Side-chain changes in a minibinder against an Archease domain-containing protein

A phenylalanine on one of the target's helices is the landmark of this site, a hydrophobic patch bordered by a proline and several charged side chains. The target is an Archease domain-containing protein from unclassified Candidatus Omnitrophota, possibly just one domain of it, and the binder is a helical protein of 64 residues. Every structure and every effect on binding described here is a computed prediction, not a measurement.

Target sequence: MASRGYETFDHTADIGIRAWGGEFSEVFEEAAKALFSVIVDLETVTPRKQRSLEVSRDSGEELFLAWLKELLYVFDTERLVLCEFKVLDLSPTKLTAEVRGEPLDNKKHGLGREVKAVTHHQFKLVRDSSRYMAEVILDI

Starting binder sequence: MTLEEARAEAVRRREALRKEVPPEDRRRFQSGFFAAYVEAEAEGAPELFERFFEEEERKVREKQ

A model of the two together, with the target as the first chain:
């Protein structure tokens, strides 16, 4: 039984990501991996540069979406491709994390799809049987 | 107690209990509270907070 993981799925002209784990911290982490798996071939990314992140919102659902939006923003503005994600502190309204990756290198990294936005469309953040899971639609 | 009152009390109790949770267990504790919070909201079931704290307080006592 895979205790945590992620996958992608087609959703009309966009792409969906699905992440699961035995703890919500793992769901946050796996969703981040899923996001970057759409952007880049994760196997080509070396986790040599660390960034600390702090995100706050009014609810757990908004916090989860803001987490992914912040990661996308880091990629878009700093050209930093990320491959390791560790949630350190998690409350319903606040998250701190350490993430790792490296500057984008077009010769080393294969860019996948452009992700224009993390959307609220069909967003789920729930318990599913013996695990927790999230689904998010990415605008591509 | 209403769901909103239960949530507010749960947040305060989480803050207090987290200080007593051993460092190696804090990540699991934090994720568990997040889950209880999301589930209590989705189900309209404030008793999920009490169930969460009863179990976590027991774990803390057992490690002392």
């Amino acid at each position: 039984m895979a205790s945590r993981g992620y996958e992608t799925f087609d959703h009309t002209a966009d792409i969906g990501i699905r992440a699961w784990g035995g703890e919500f911290s793992e769901v946050f982490e796996e969703a981040a991996k899923a996001l970057f798996s759409v952007i880049v071939d994760l196997e080509t990314v070396t986790p040599r540069k660390q960034r600390s992140l702090e995100v706050s919102r009014d609810s757990g659902e908004e916090l989860f979406l803001a987490w992914l939006k912040e990661l996308l923003y880091v990629f878009d503005t700093e050209r930093l491709v990320l491959c390791e994600f560790k949630v350190l502190d998690l409350s319903p309204t606040k998250l701190t994390a350490e993430v790792r990756g490296e500057p984008l290198d077009n010769k080393k990294h294969g860019l996948g799809r452009e992700v224009k936005a993390v959307t609220h469309h069909q967003f789920k953040l729930v318990r599913d049987s013996s695990r927790y899971m999230a689904e998010v639609i990415l605008d591509i | 107690m209403t769901l909103e009152e239960a949530r507010a009390e749960a947040v305060r109790r989480r803050e207090a209990l987290r200080k007593e949770v051993p460092p190696e267990d804090r990540r699991r504790f934090q994720s568990g509270f997040f889950a209880a919070y999301v589930e209590a909201e989705a189900e309209g079931a404030p008793e999920l907070f009490e169930r969460f704290f009863e179990e976590e307080e027991r774990k803390v006592r057992e490690k002392q």

The landmark is the target's Phe24, and the binder approaches it with its second helix. All changes are made in the binder, each time to the best design so far, which also serves as the comparison.

Design 1. S31L replaces a serine on the second helix that lies against the target's Glu23 and hydrogen-bonds to both the side chain and backbone of its Ser25. Predicted affinity decreases sharply, and the change is dropped. The complex cannot be modelled reliably. Lost hydrogen bonds or added bulk may be responsible, though this need not hold in other surroundings.

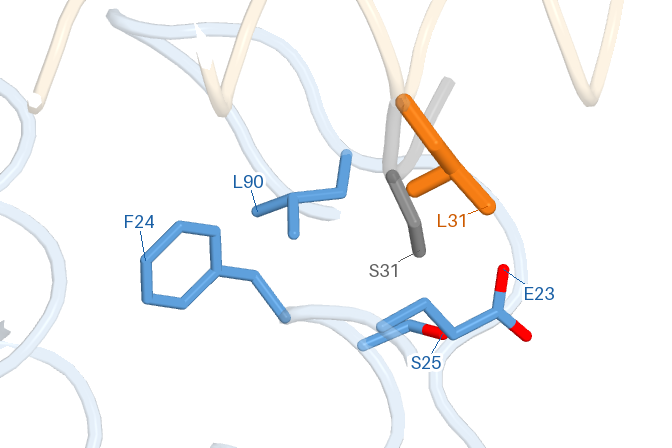
S31L near the target's Glu23, Phe24, Ser25 and Leu90, with the old side chain gray, the new one orange and target residues blue. Dashes in these pictures mark polar contacts in a single prediction; the description keeps to bonds found in a majority of the models.

Design 2. R27W/S31D changes the same serine along with the binder's Arg27, which forms a salt bridge with the target's Glu29, hydrogen-bonds to its Val87 backbone and sits near its like-charged Arg4. The pair is computed to be highly unfavorable and is discarded. No dependable placement emerges. Tryptophan cannot keep the salt bridge, and aspartate might repel the target's Glu23, but the two effects cannot be separated.

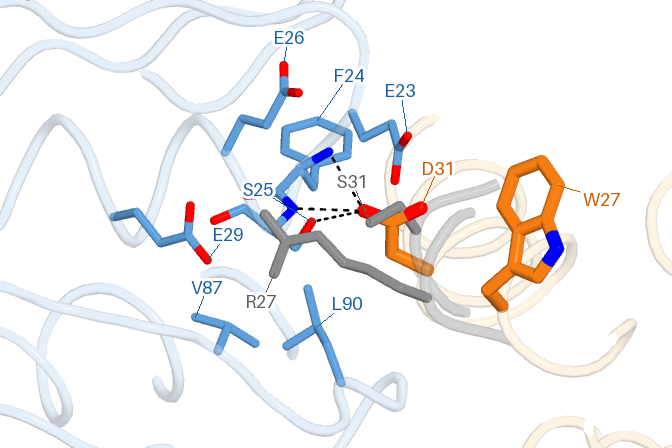
R27W/S31D with the target's Glu23, Ser25, Glu29 and Val87.

Design 3. Q30N/F34M alters two residues on the second helix. Gln30 hydrogen-bonds to the backbone of the target's Leu88 and touches its Asp89, while Phe34 sits in a pocket formed by the target's Phe24, Phe28, Gly60, Leu90, Ser91, Pro92 and Leu125. The combination is predicted to diminish binding, so neither change stays. The binder's position becomes uncertain. Asparagine may fall short of the backbone, and methionine may fill the pocket less well than a ring.

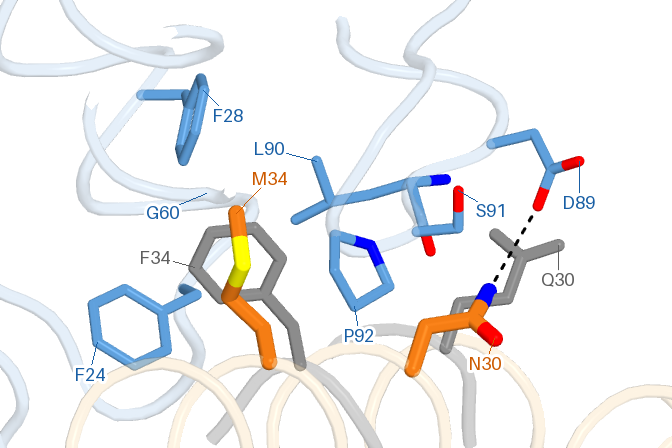
Q30N/F34M with the target's Phe24, Phe28, Asp89, Leu90 and Pro92.

Design 4. R18H/F34V changes the pocket phenylalanine together with Arg18, a first-helix residue salt-bridged to the target's Asp89. Predicted affinity falls steeply, and the starting design remains the best so far. There is no trustworthy pose to inspect. Valine would probably leave much of the pocket empty, although the histidine may also contribute.

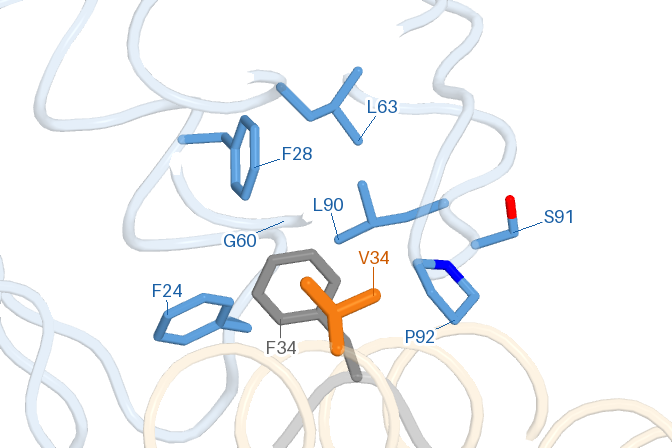
F34V among the target's Phe24, Phe28, Leu90 and Pro92.

Design 5. Q30S/E55R shortens the glutamine that reaches the target's Leu88 backbone and reverses the charge of Glu55, a third-helix residue with no lasting contact to the target. Predicted affinity increases, and both changes are carried forward. The binder's Ser30 now hydrogen-bonds to the target's Asp89 and rests against its Leu90, and the binder's Ser31 gains a hydrogen bond to the target's Glu23. Arg55 stays clear of the interface. A small hydroxyl side chain may let the helix settle against this strand, but neither change is tested alone.

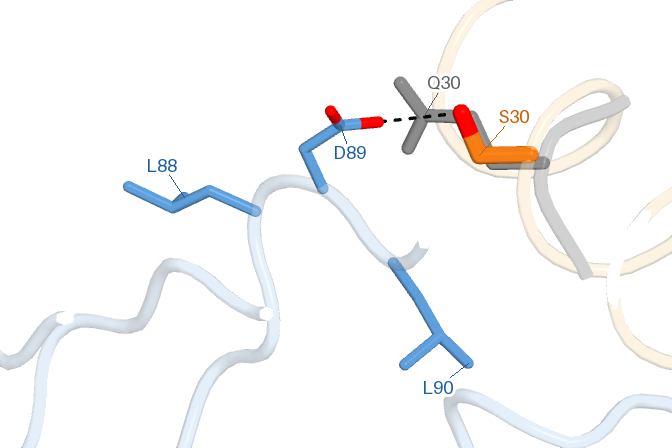
Q30S beside the target's Leu88, Asp89 and Leu90.

Design 6. F34M, by itself, replaces the ring held between the target's Phe24, Phe28, Leu90 and their neighbors. The change is computed to be strongly unfavorable and is not kept. The binder no longer docks convincingly. Methionine is hydrophobic too, so the pocket seems to need the broad, rigid shape of phenylalanine as well as its nonpolar character.

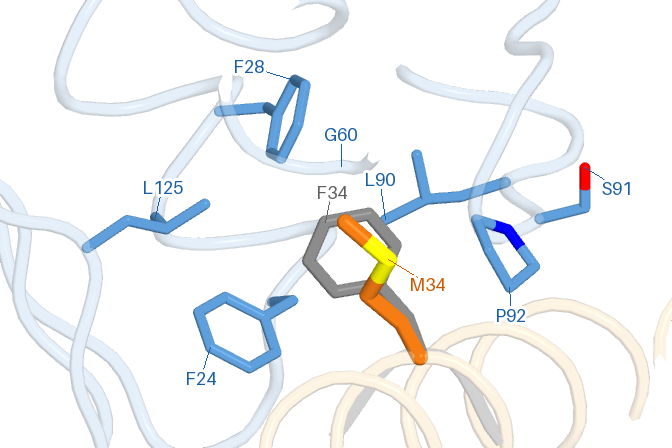
F34M with the target's Phe24, Phe28, Leu90, Pro92 and Leu125.

Design 7. V38I adds one carbon to a second-helix valine that touches the target's Phe24. This is predicted to boost binding, and it becomes the best design so far. Ile38 makes only glancing contact with the target's Gly60, Glu61 and Leu125. The longer side chain may cover more of the pocket's rim, but such light contacts do not fully explain the gain.

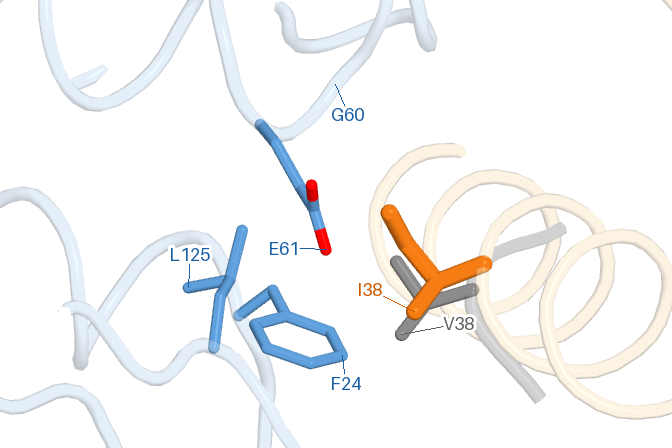
V38I with the target's Phe24, Gly60, Glu61 and Leu125.

Design 8. G44R places a long, charged side chain in the binder's loop after the second helix, where glycine has no regular contact with the target. Predicted affinity decreases greatly, so the glycine stays. No reliable complex is obtained, and the contacts offer no explanation. The turn may need a backbone shape that glycine adopts more easily than other residues.

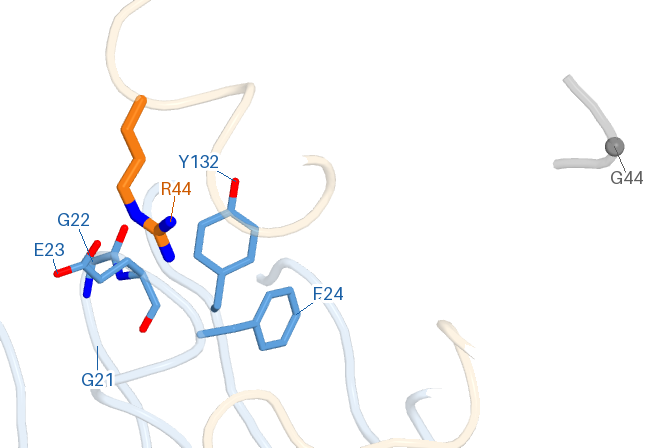
G44R, laid onto the earlier design's pose, with the target's Gly22, Glu23, Phe24 and Tyr132.

Design 9. F33Y/Y37E/E39H changes three residues of the second helix. Phe33 and Tyr37 both lean on the target's Pro92, and Glu39 forms a salt bridge with its Arg127. Together they are predicted to diminish binding severely, and all are dropped. The binding mode is unresolved. Removing a ring from the proline and a negative charge from beside the arginine could each be costly, but no single change can be blamed.

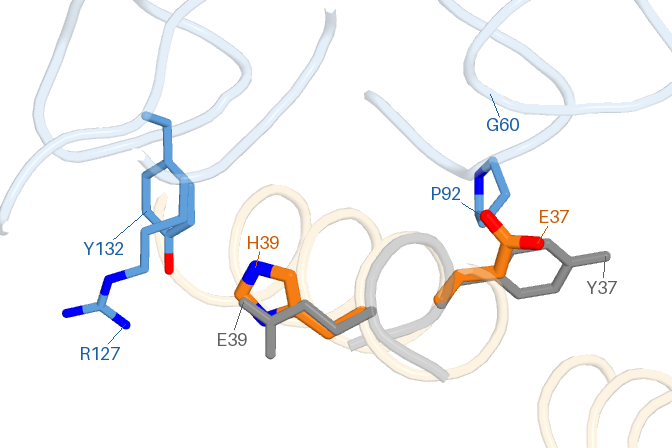
Y37E and E39H with the target's Gly60, Pro92, Arg127 and Tyr132.

Design 10. R18Q/S31L/V60L replaces the arginine paired with the target's Asp89, the serine hydrogen-bonded to its Glu23 and Ser25, and a third-helix valine away from the interface. The set is computed to be favorable, and all three are carried forward. Leu31 lies against the target's Glu23, Ser25 and Leu90, while the binder's Gln18 and Leu60 make no persistent contact.

The surrounding polar contacts also rearrange. The binder's Arg7 gains a salt bridge to the target's Glu61, and its Arg14 loses one to the target's Asp89. The binder's Arg27 moves away from the target's Arg4 and Glu29 and adds hydrogen bonds to its Ser25 and Leu88 backbone. S31L alone was strongly unfavorable in design 1, so the room for leucine seems to depend on the accompanying changes or those kept earlier.

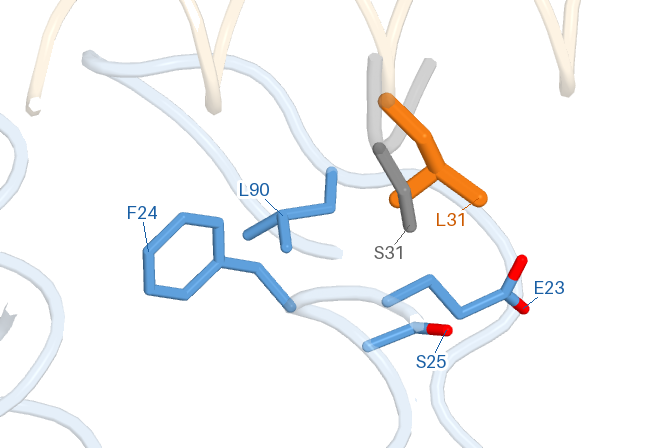
S31L with the target's Glu23, Phe24, Ser25 and Leu90.

Design 11. S30V/Y37V/E41K acts along the second helix. At this stage Ser30 grazes the target's Leu90, Tyr37 rests on its Pro92 and hydrogen-bonds to its Gly60 backbone, and Glu41 brushes its Glu61. Predicted affinity drops by a wide margin, and none of the changes is retained. The binder cannot be placed with confidence. Losing the tyrosine's ring and hydroxyl is a plausible cause, though the other changes may share in it.

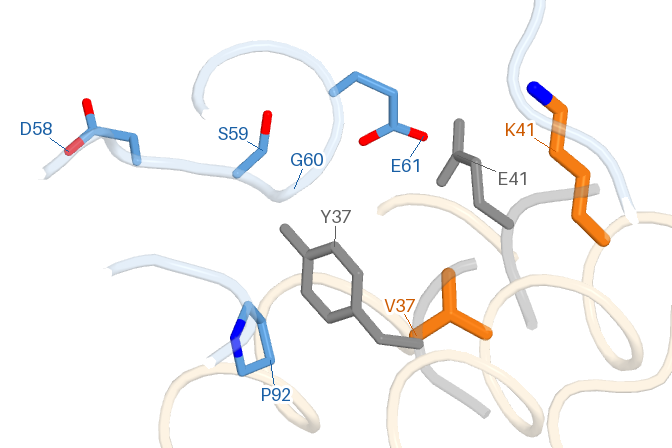
Y37V and E41K with the target's Asp58, Gly60, Glu61 and Pro92.

Design 12. R7E reverses the charge of the first-helix arginine that pairs with the target's Glu61. It is predicted to diminish binding substantially and is discarded. Glu7 does not engage the target. The binder's Tyr37 also loses its hydrogen bond to the target's Gly60, and its Glu39 no longer lies against the target's Arg127, although its Ile38 gains contact with that glycine. Replacing attraction with repulsion probably shifts the binder enough to disturb the second helix too.

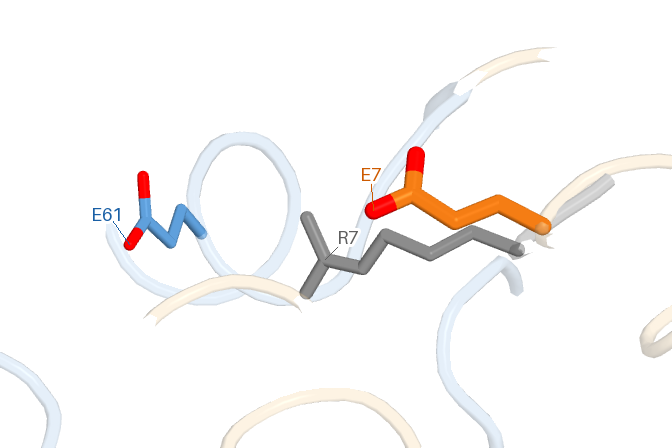
R7E and the target's Glu61.

Design 13. F34L/Y37H/I38V shrinks three neighboring binder side chains: the pocket phenylalanine, the tyrosine at the target's Gly60 and Pro92, and the isoleucine, which by now nestles against the target's Phe24, Leu125 and Val126. The result is computed to be very unfavorable, and all three revert. No credible pose is found. The combined loss of bulk probably leaves the hydrophobic center underfilled.

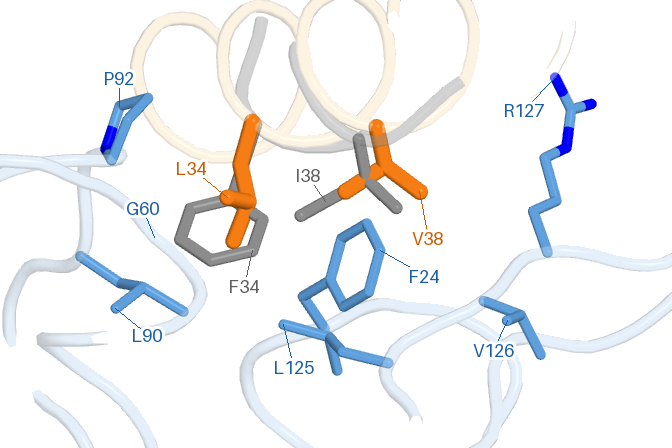
F34L and I38V with the target's Phe24, Leu90, Pro92, Leu125 and Val126.

Design 14. Y37L changes only the tyrosine that covers the target's Pro92 and hydrogen-bonds to its Gly60 backbone. Predicted affinity decreases markedly, and tyrosine is kept. Leu37 still touches the proline but cannot make the hydrogen bond. The binder's Arg7 and Arg27 also lose their respective links to the target's Glu61 and Ser25. Hydrophobic contact alone appears insufficient here.

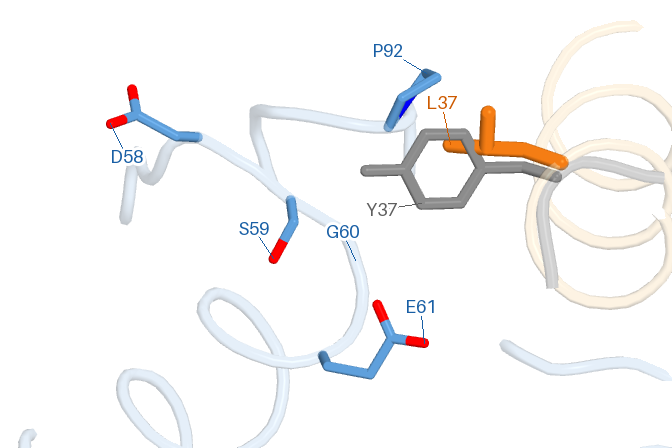
Y37L with the target's Ser59, Gly60, Glu61 and Pro92.

Design 15. R14M removes the charge from a first-helix residue that now only skims the target's Ser91. Predicted affinity rises, making this the best design so far. Met14 lightly touches the target's Ser91 and Pro92, the binder's Val11 comes to rest on that proline, and the binder's Arg27 is no longer close to the target's like-charged Lys86. With the arginine's salt bridge already gone, a nonpolar side chain may let the first helix sit better against the proline.

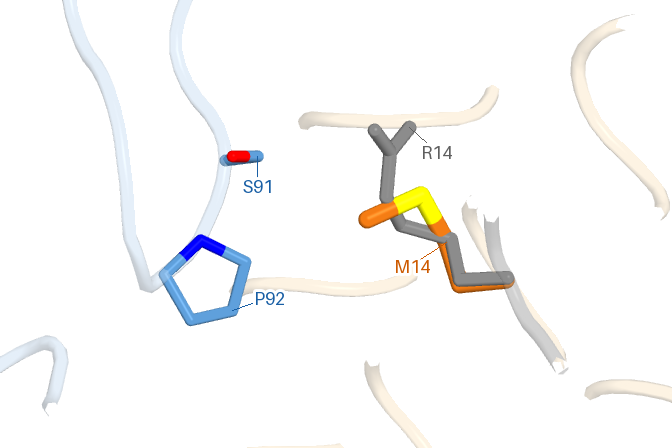
R14M beside the target's Ser91 and Pro92.

Design 16. Y37K puts a flexible, positive side chain in place of the tyrosine, which lies along the target's Ser59, Gly60 and Pro92 and hydrogen-bonds to the glycine's backbone. The change is computed to be highly unfavorable and is dropped. Lys37 keeps only the proline contact. The binder's Arg7, Val11 and Arg27 lose their respective contacts with the target's Glu61, Pro92 and Ser25, and the binder's Glu41 ends up near the like charge of that glutamate. As with leucine, the losses suggest that tyrosine's ring and hydroxyl help hold the whole binder in position.

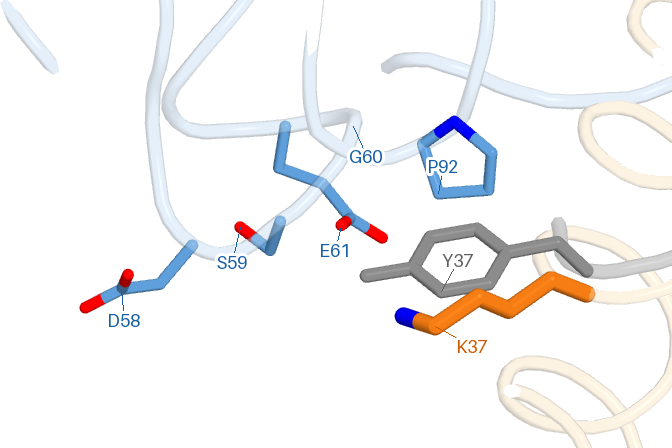
Y37K with the target's Asp58, Ser59, Gly60, Glu61 and Pro92.

The best design overall is design 15, which carries R14M/R18Q/Q30S/S31L/V38I/E55R/V60L. Its predicted affinity is far higher than that of the start, and its interface is modelled with confidence.

Final binder sequence: MTLEEARAEAVRRMEALQKEVPPEDRRRFSLGFFAAYIEAEAEGAPELFERFFEREERKLREKQ

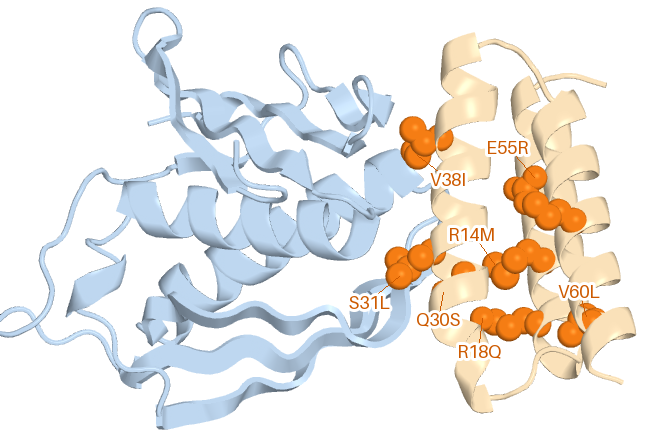
The final complex, with the target pale blue, the binder pale orange and side chains that differ from the start as orange spheres.

Against this target, the predictions favor a helix with a large hydrophobic center. The binder's Phe34 fills the pocket between the target's Phe24, Phe28, Leu90 and Leu125. Beside it, isoleucine is preferred to valine at binder position 38, and the binder's Ala35 meets the target's Phe24 and Tyr132. The target's Pro92 is covered by the binder's Val11, Phe33 and Tyr37, with the tyrosine also hydrogen-bonding to the target's Gly60 backbone. Nearby, methionine is favored over an unpaired arginine at binder position 14.

At the edges, the predictions favor a positive residue at binder position 7, opposite the target's Glu61. The best design also pairs its Glu39 with the target's Arg127, its Arg27 with the target's Glu23, Ser25 and the backbone of Val87 and Leu88, and its Ser30 with the target's Leu90 backbone, although none of these three is tested alone. Leucine at binder position 31 is accommodated only alongside other changes. The predictions argue against replacing the rings at binder positions 34 and 37, placing a negative charge at position 7, or exchanging the loop's Gly44 for arginine.